# Substitutions in a nanobody against a Nitrospirillum head-tail joining protein

The target was the head-tail joining protein from Nitrospirillum, possibly a single domain of it.

Target sequence: MPDVFDVALDALYADPNMACDGVYTPDGGAPVAVRVVWAQPDRDFSSSNGGGVTARATIARIRTSELPAAARGAALVVDGVPYQVDKPTQPGKRRREWHLELSPL

Starting nanobody, numbered sequentially rather than by an antibody scheme: QVQLQESGGGLVMTGGSLRLSCAVSGRTFSSLFIAWFRQAPGKEREFVSGMFWSNSVSYSADSVKDRFTISRDKTKNTVYLQMNSLKPEDTAVYYCAAAGSRNFRYIADPDGYDYWGQGTQVTVSS

Computed backbone of the complex, before any changes:
């Protein structure tokens, strides 16, 4: 059954003002069309435990339903710019999204 | 409903260039991914290059990425494939194909494309 949170999340990614089209290519794998939402760096990981400042990162959000697996070294092209995936994480207990830390290629 | 019509194919010498055109008509342009496939005799259709209509994000097969460029002109509703440094192994029928967001995932899989043109022949001679 669709979860209410999944329905809301899908609406976010369907919104052309909030999401854009991209292509994700695993290292050595087949390219996959994805919807991408840009995220701000996650302050909660850096602000409460020791006063350190996490370097600002370019972070792309992609739903797990579109991308069941993500790995370091994959390529992501979005908004005409190619990126490499440096660190994939799935925040939260529901794991409905990948957060991909990116560096420009 | 999307309709696709290819043009620009022909005979060209090794090292030459051609530009293929795909005229796109119909009602739906949002989230449309448009790609070129090619099929040589006795072979399966092979992905060549594709792009999102909305934001020009593109992807090309490794075998052609340094020689072929995909582009589009929204005012003419046309997608182009510029093919440079042509080789005999580029000889094939070239098809324009389009996919919306429904069931579309692997851009190199022809089964994910809902709309196909009739094809245009490209022949590269020695």
């Amino acid at each position: 059954m669709p979860d209410v949170f999944d329905v809301a999340l899908d609406a976010l990614y369907a919104d052309p003002n909030m999401a854009c089209d991209g292509v994700y290519t695993p290292d050595g794998g087949a390219p996959v069309a994805v919807r991408v939402v840009w995220a701000q760096p996650d302050r909660d990981f850096s602000s409460s435990n020791g006063g350190g400042v996490t370097a600002r990162a370019t972070i792309a959000r992609i739903r797990t339903s579109e991308l069941p697996a993500a790995a370091r070294g994959a390529a992501l092209v979005v908004d005409g710019v190619p990126y490499q995936v440096d660190k994939p994480t799935q925040p939260g207990k529901r794991r409905r999204e990948w957060h991909l830390e990116l560096s420009p290629l | 409903q999307v309709q696709l019509q290819e043009s620009g194919g022909g005979l060209v010498m090794t090292g030459g260039s051609l530009r293929l055109s795909c005229a796109v008509s119909g009602r739906t342009f949002s989230s449309l991914f448009i790609a070129w496939f090619r099929q040589a005799p006795g072979k399966e259709r092979e992905f060549v290059s594709g792009m999102f209509w909305s934001n020009s994000v593109s992807y090309s097969a490794d075998s052609v990425k340094d020689r072929f460029t995909i582009s589009r002109d929204k005012t003419k509703n046309t997608v182009y494939l510029q093919m440079n440094s042509l080789k005999p192994e580029d000889t094939a029928v070239y098809y324009c194909a389009a996919a919306g967001s429904r069931n579309f995932r692997y851009i190199a899989d022809p089964d994910g494309y809902d709309y196909w043109g009739q094809g245009t022949q490209v022949t590269v001679s020695s």

All structures, and all effects on binding, were computed rather than measured.

## 1. p.Ser31Asp and p.Asn55Ser

The modeled complex suggested that p.Ser31Asp with p.Asn55Ser left binding about the same. In the nanobody's CDR1, Asp31 lost the faint contact Ser31 had made with target Asp21. In CDR2, Ser55 hydrogen-bonded to that aspartate, whose backbone Asn55 had bound. The pose shifted, giving binder Phe104 new contacts at the expense of Ser54 and Val57, a trade that may have evened out. The starting design was kept.

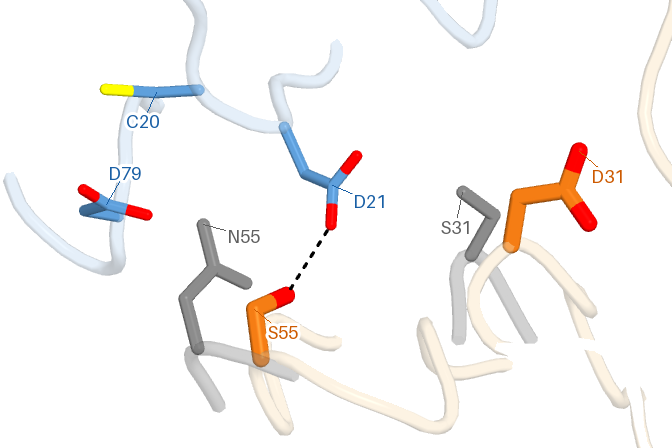
Substitutions p.Asn55Ser and p.Ser31Asp, with old side chains in gray, new ones in orange, and target Cys20, Asp21 and Asp79 in blue. Dashes in these pictures mark polar contacts in a single prediction; only those that persist from model to model count as bonds in the text.

## 2. p.Ser54Asp

Given p.Ser54Asp, the mutant was expected to bind less well than the starting design. Ser54 in CDR2 had hydrogen-bonded to target Asp21. The mutant could not be placed reliably, but replacing a small hydrogen-bond donor with a negative charge probably suited that acidic partner poorly.

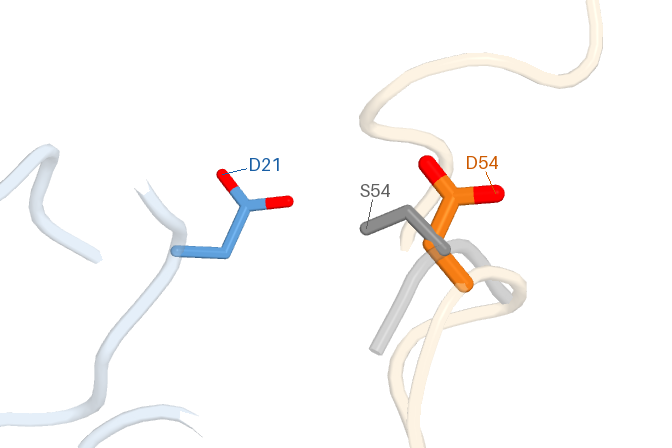
Substitution p.Ser54Asp beside target Asp21.

## 3. p.Phe52Ala, p.Ser58Gly and p.Tyr106Lys

With p.Phe52Ala, p.Ser58Gly and p.Tyr106Lys, the complex was predicted to weaken greatly. Binder Phe52 had rested against target Asp21, Gly22 and Ala33, and Tyr106 in CDR3 against target Ala30 and Val32, while binder Ser58 had no lasting contact. No dependable pose emerged. Losing two aromatic rings was a plausible cause, though no substitution was tested alone.

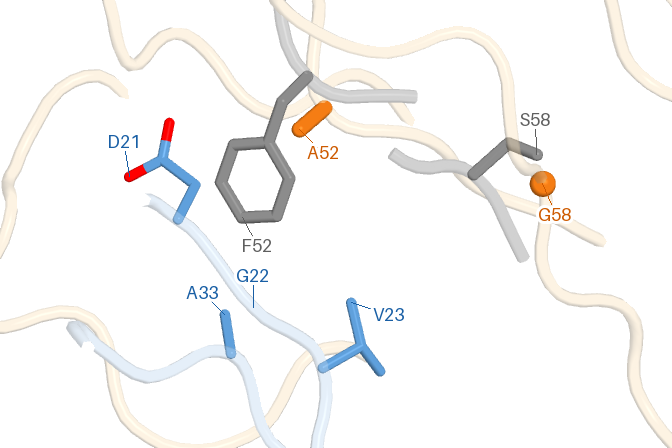
Substitutions p.Phe52Ala and p.Ser58Gly with target Asp21, Gly22, Val23 and Ala33.

## 4. p.Ala108Met

What p.Ala108Met produced was tighter predicted binding. Ala108 in CDR3 had made no consistent contact, whereas methionine reached target Pro31. Its long, flexible, nonpolar side chain likely helped by covering the proline ring in that loop. This mutant became the best design so far.

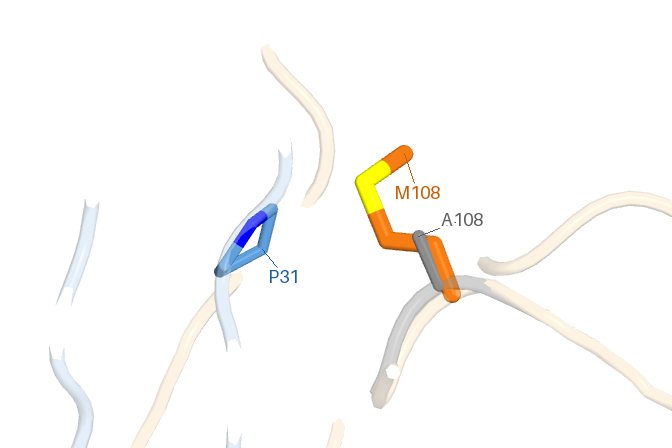
Substitution p.Ala108Met beside target Pro31.

## 5. p.Met108Asp

Modeling suggested that p.Met108Asp loosened binding sharply relative to the best design so far. Binder Met108 had leaned on target Pro31, and with aspartate the pose became uncertain. A short, charged side chain is costly to remove from water and was probably a poor match for the nonpolar ring.

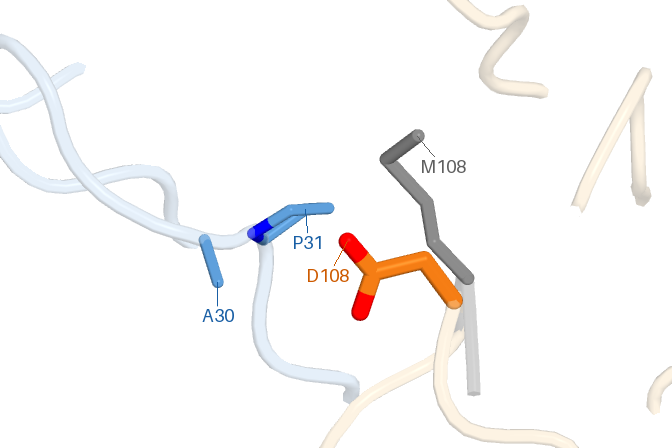
Substitution p.Met108Asp with target Ala30 and Pro31.

## 6. p.Ser31Ile

Given p.Ser31Ile, the mutant was expected to fall short of the best design so far. In that design, binder Ser31 hydrogen-bonded to target Asp21, but isoleucine has no hydroxyl and found no steady partner. Binder Asn55 also lost its bond to the Asp21 backbone. Gains elsewhere, including contacts with target Val23, apparently did not compensate.

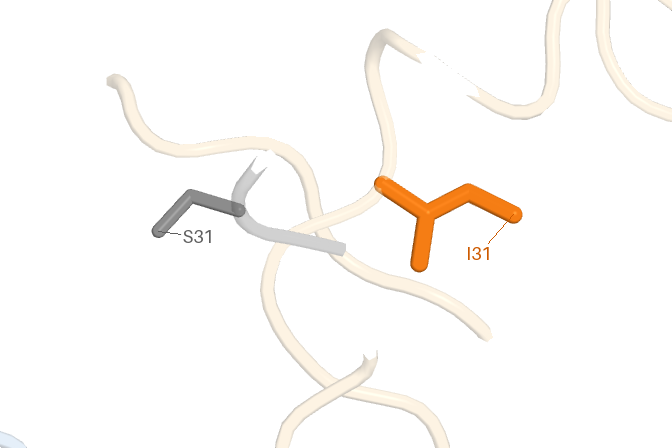
Substitution p.Ser31Ile, with the old binder overlaid on the new pose and no target residue close enough to draw.

## 7. p.Phe52Tyr, p.Asn55Asp and p.Tyr59Leu

Owing to p.Phe52Tyr, p.Asn55Asp and p.Tyr59Leu, all in CDR2, the modeled complex strengthened. Tyr52 kept a ring against target Asp21 and Gly22, gave up Ala33, and added a hydrogen bond to the Gly22 backbone. Binder Asp55 lost the asparagine's bond to target Asp21, while Leu59 touched target Pro31 as the tyrosine had.

Nearby, binder Ser56 gained a backbone hydrogen bond with target Gly80, and binder Ile107 spread onto target Val23 and Val32, although binder Val57 lost contacts. The new hydrogen bonds may explain the gain, but the credit belonged to the group. All three substitutions were carried forward.

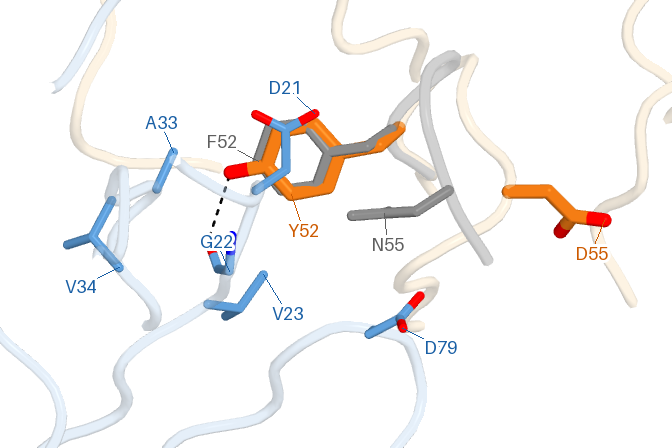
Substitutions p.Phe52Tyr and p.Asn55Asp with target Asp21, Gly22, Ala33 and Asp79.

## 8. p.Leu59Tyr and p.Phe104Ile

Together, p.Leu59Tyr and p.Phe104Ile produced much weaker predicted binding. Binder Leu59 had met target Pro31, and Phe104 in CDR3 had covered target Ala33. A branched isoleucine may not have replaced the flat ring, but without a trustworthy pose the cause stayed open.

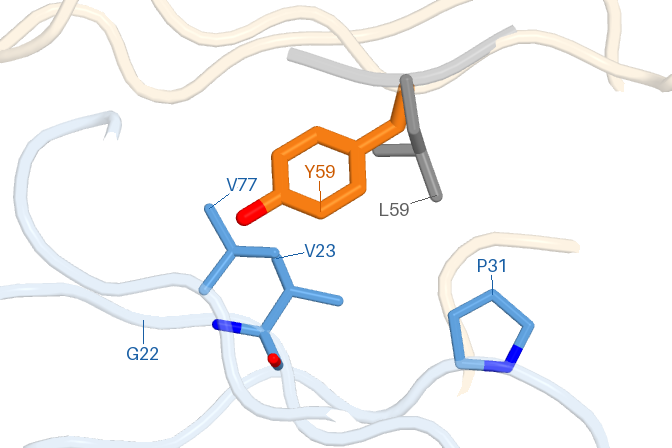
Substitution p.Leu59Tyr, overlaid on the earlier pose, with target Gly22, Val23, Pro31 and Val77.

## 9. p.Tyr52Ala and p.Ile107His

The model suggested that p.Tyr52Ala with p.Ile107His loosened binding severely, leaving no clear pose. Alanine removed the ring and hydroxyl that had engaged target Gly22. Binder Ile107 had nestled among target Val23, Pro31, Val32 and Ala33, a nonpolar patch likely to disfavor the more polar histidine. Either loss could have mattered.

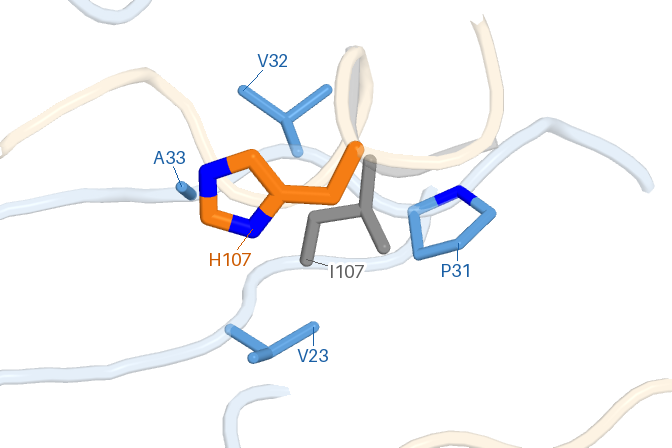
Substitution p.Ile107His, overlaid on the earlier pose, with target Val23, Pro31, Val32 and Ala33.

## 10. p.Tyr52Leu

Given p.Tyr52Leu alone, the mutant was expected to bind far less well than the best design so far. Its placement was unresolved. Leucine offers neither the flat face that had lain against target Asp21 and Gly22 nor a hydroxyl for the backbone, so hydrophobicity alone seemed insufficient here.

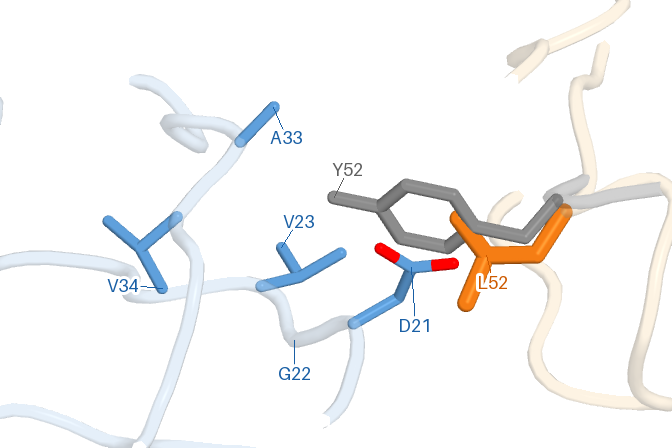
Substitution p.Tyr52Leu, overlaid on the earlier pose, with target Asp21, Gly22, Ala33 and Val34.

## 11. p.Ser56Asn and p.Phe104Ile

With p.Ser56Asn and p.Phe104Ile, the complex was predicted to weaken markedly, and no reliable arrangement was found. Binder Ser56 had bonded to target Gly80 through its backbone, a close approach that a larger side chain might disturb. The ring over target Ala33 disappeared too, so the effects could not be separated.

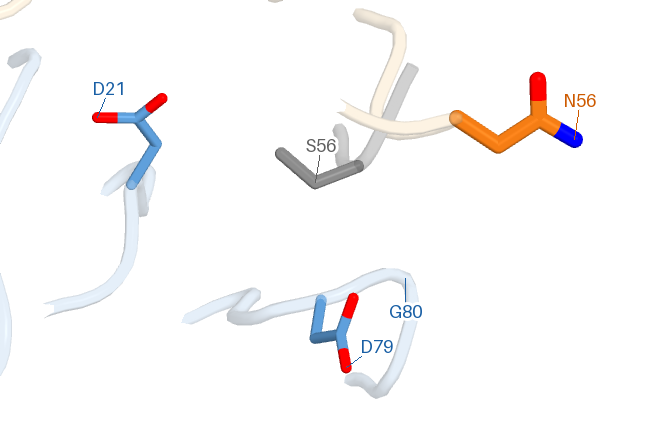
Substitution p.Ser56Asn, overlaid on the earlier pose, with target Asp21, Asp79 and Gly80.

## 12. p.Tyr52Phe, p.Asp55Asn and p.Phe104Ile

What p.Tyr52Phe, p.Asp55Asn and p.Phe104Ile produced was far weaker computed binding. Binder Phe52 kept the ring contacts but lost the hydrogen bond to target Gly22, while Asn55 regained its bond to the target Asp21 backbone. Binder Ile104 only grazed target Ala33, and the bond from Ser56 to target Gly80 vanished. These losses presumably outweighed the gains.

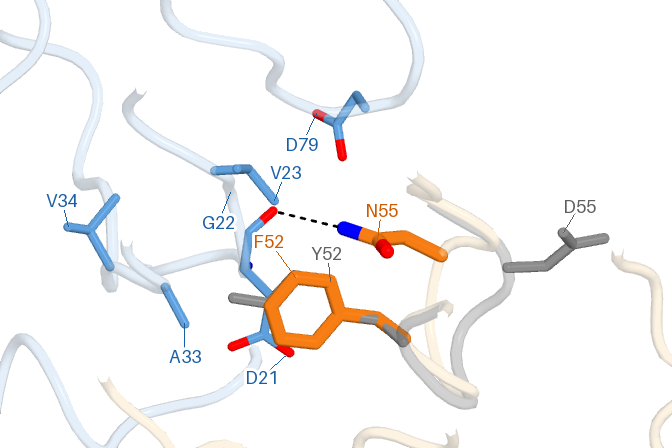
Substitutions p.Tyr52Phe and p.Asp55Asn with target Asp21, Gly22, Ala33 and Asp79.

## 13. p.Tyr52Phe, p.Leu59Tyr and p.Asn103Gly

Modeling suggested that p.Tyr52Phe, p.Leu59Tyr and p.Asn103Gly loosened binding greatly. The first removed the hydroxyl near target Gly22, and the second restored a bulky ring near target Pro31. Asn103 in CDR3 had held no stable contact. With the new pose in doubt, the contacts could not single out a cause.

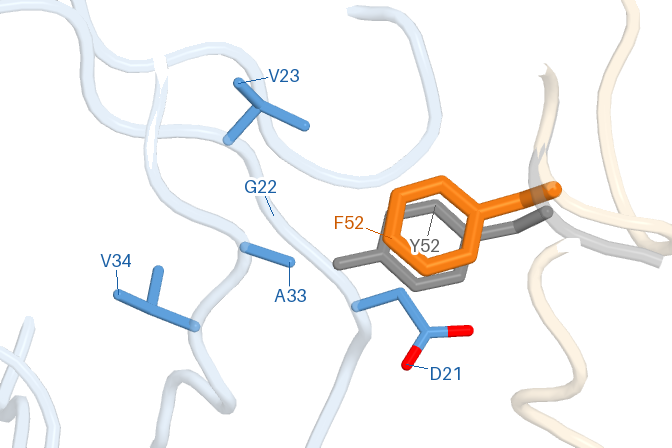
Substitution p.Tyr52Phe with target Asp21, Gly22, Val23, Ala33 and Val34.

## 14. p.Asn103Gly and p.Phe104Ile

Given p.Asn103Gly and p.Phe104Ile, the mutant was expected to surpass the best design so far in binding. Unlike the asparagine, binder Gly103 brushed the target's helical Ser65 and Glu66. Where Phe104 had covered target Ala33, Ile104 instead lay against target Glu66 and Pro68. Binder Tyr52 gained a hydrogen bond to the target Val34 backbone, and binder Ser31 and Ser56 met target Arg35 and Asp79, respectively.

Each substitution had appeared in much poorer mutants, but never with the other. Glycine permits backbone angles that other residues resist, so it may have let isoleucine settle at a new site. That remained an inference, since the earlier mutants carried other changes. The pair was carried forward.

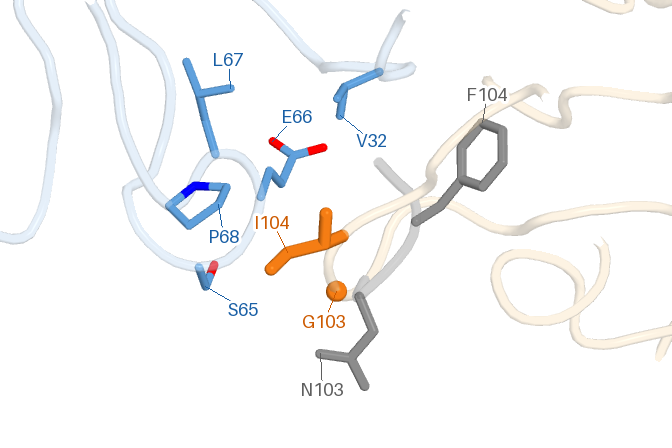
Substitutions p.Phe104Ile and p.Asn103Gly, with the old binder overlaid on the new pose, near target Ser65, Glu66 and Pro68.

## 15. p.Ser54Arg and p.Gly103His

Owing to p.Ser54Arg and p.Gly103His, the predicted complex weakened drastically and had no well-defined pose. Arginine complements the charge of target Asp21, but may have been too long to replace serine's close hydrogen bond. Histidine added bulk and restricted the backbone where glycine had skimmed target Ser65 and Glu66.

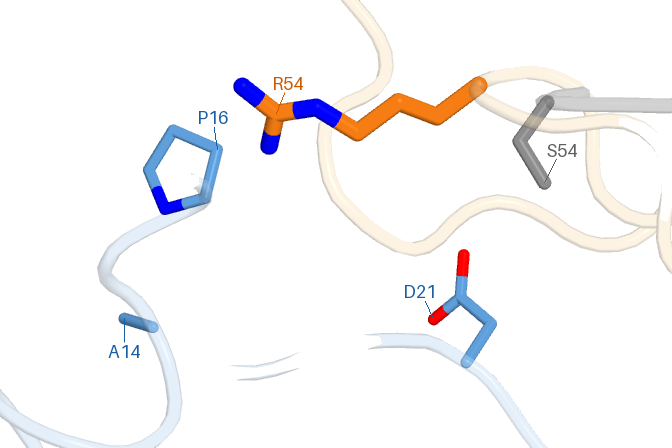
Substitution p.Ser54Arg with target Ala14, Pro16 and Asp21.

## 16. p.Tyr52His and p.Met108Tyr

Combining p.Tyr52His and p.Met108Tyr produced much weaker predicted binding, with no convincing pose. Histidine was perhaps too short to reach the backbone of target Gly22 and Val34 as Tyr52 had. A rigid tyrosine may also have fitted target Pro31 less well than the pliable methionine.

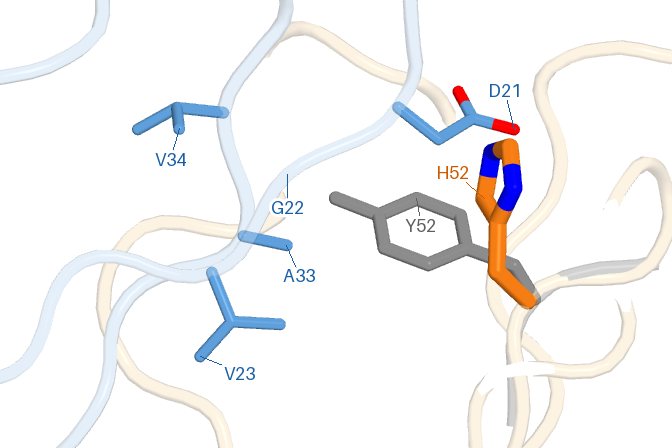
Substitution p.Tyr52His, overlaid on the earlier pose, with target Asp21, Gly22, Ala33 and Val34.

## 17. p.Ile107Ser

The model suggested that p.Ile107Ser loosened binding sharply, and the nanobody's position became uncertain. Serine could in principle keep the backbone hydrogen bond to target Pro31, but it is too small and polar to cover target Val23, Pro31, Val32 and Ala33. This single substitution pointed to the value of isoleucine's nonpolar bulk.

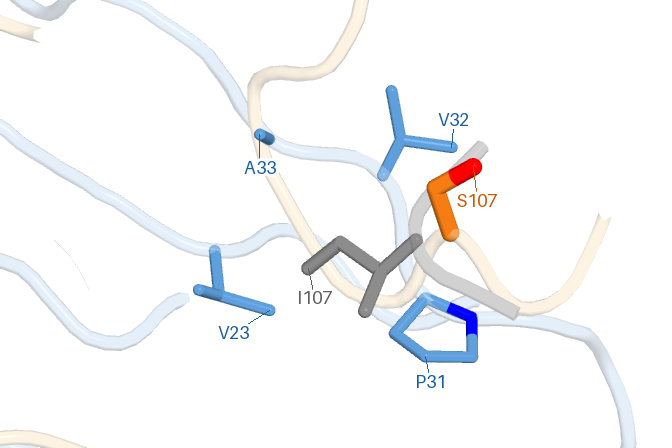
Substitution p.Ile107Ser, overlaid on the earlier pose, with target Val23, Pro31, Val32 and Ala33.

## 18. p.Ser56Asn and p.Met108Leu

Given p.Ser56Asn and p.Met108Leu, the mutant was expected to fall far short of the best design so far. Binder Ser56 had sat against the target loop at Asp79 and Gly80, and Met108 against target Pro31. Asparagine may have crowded that loop, or leucine lacked methionine's reach, but no credible pose was available to decide.

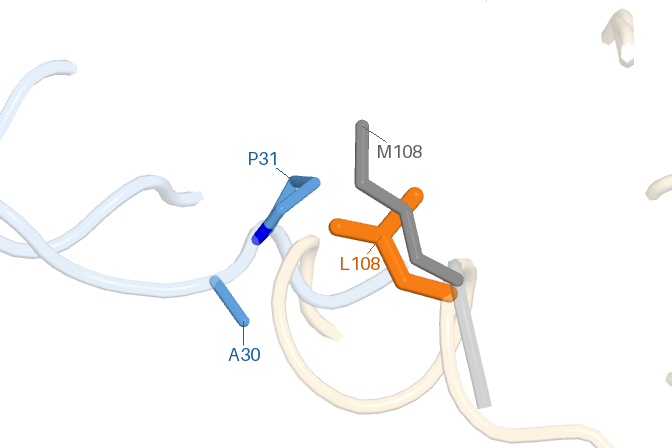
Substitution p.Met108Leu, overlaid on the earlier pose, with target Ala30 and Pro31.

## What the predictions favor

Mutant 14 was the best overall, with far better predicted binding than the start and a confidently modeled interface. It carried p.Phe52Tyr, p.Asn55Asp, p.Tyr59Leu, p.Asn103Gly, p.Phe104Ile and p.Ala108Met.

Final sequence: QVQLQESGGGLVMTGGSLRLSCAVSGRTFSSLFIAWFRQAPGKEREFVSGMYWSDSVSLSADSVKDRFTISRDKTKNTVYLQMNSLKPEDTAVYYCAAAGSRGIRYIMDPDGYDYWGQGTQVTVSS

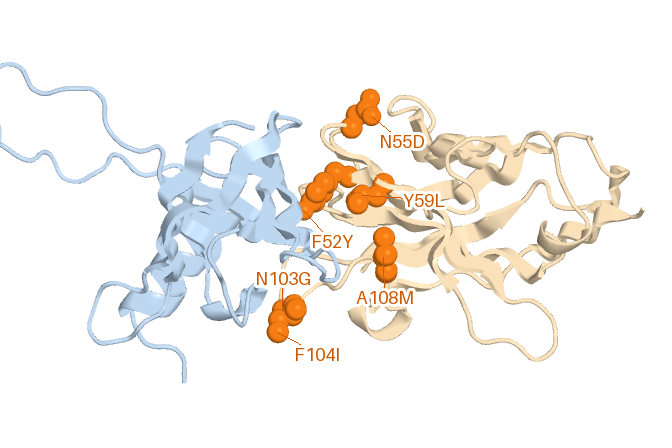
The whole final complex, with the target in pale blue, the binder in pale orange, and side chains that differ from the start as orange spheres.

The predictions favored nonpolar cover for the target's Val23 and Pro31 to Ala33. Binder Ile107 spanned that patch, with Leu59 and Met108 on target Pro31 and Tyr106 on target Val32. Backbone hydrogen bonds from binder Arg105 and Ile107 secured the same stretch, and Arg105 formed a salt bridge with target Glu66. Beside target Glu66 and Pro68, a flexible Gly103 and an aliphatic Ile104 were favored as a pair.

In CDR2, the models preferred tyrosine at 52, with its ring against a target strand and its hydroxyl available to the target backbone. They also preferred small serines at 54 and 56, facing target Asp21 and the Asp79 loop, although position 56 was never changed alone.

The predictions argued against leucine or other smaller residues at binder position 52, charge at 54 or 108, polar residues at 107, isoleucine at 31, and isoleucine at 104 without the neighboring glycine.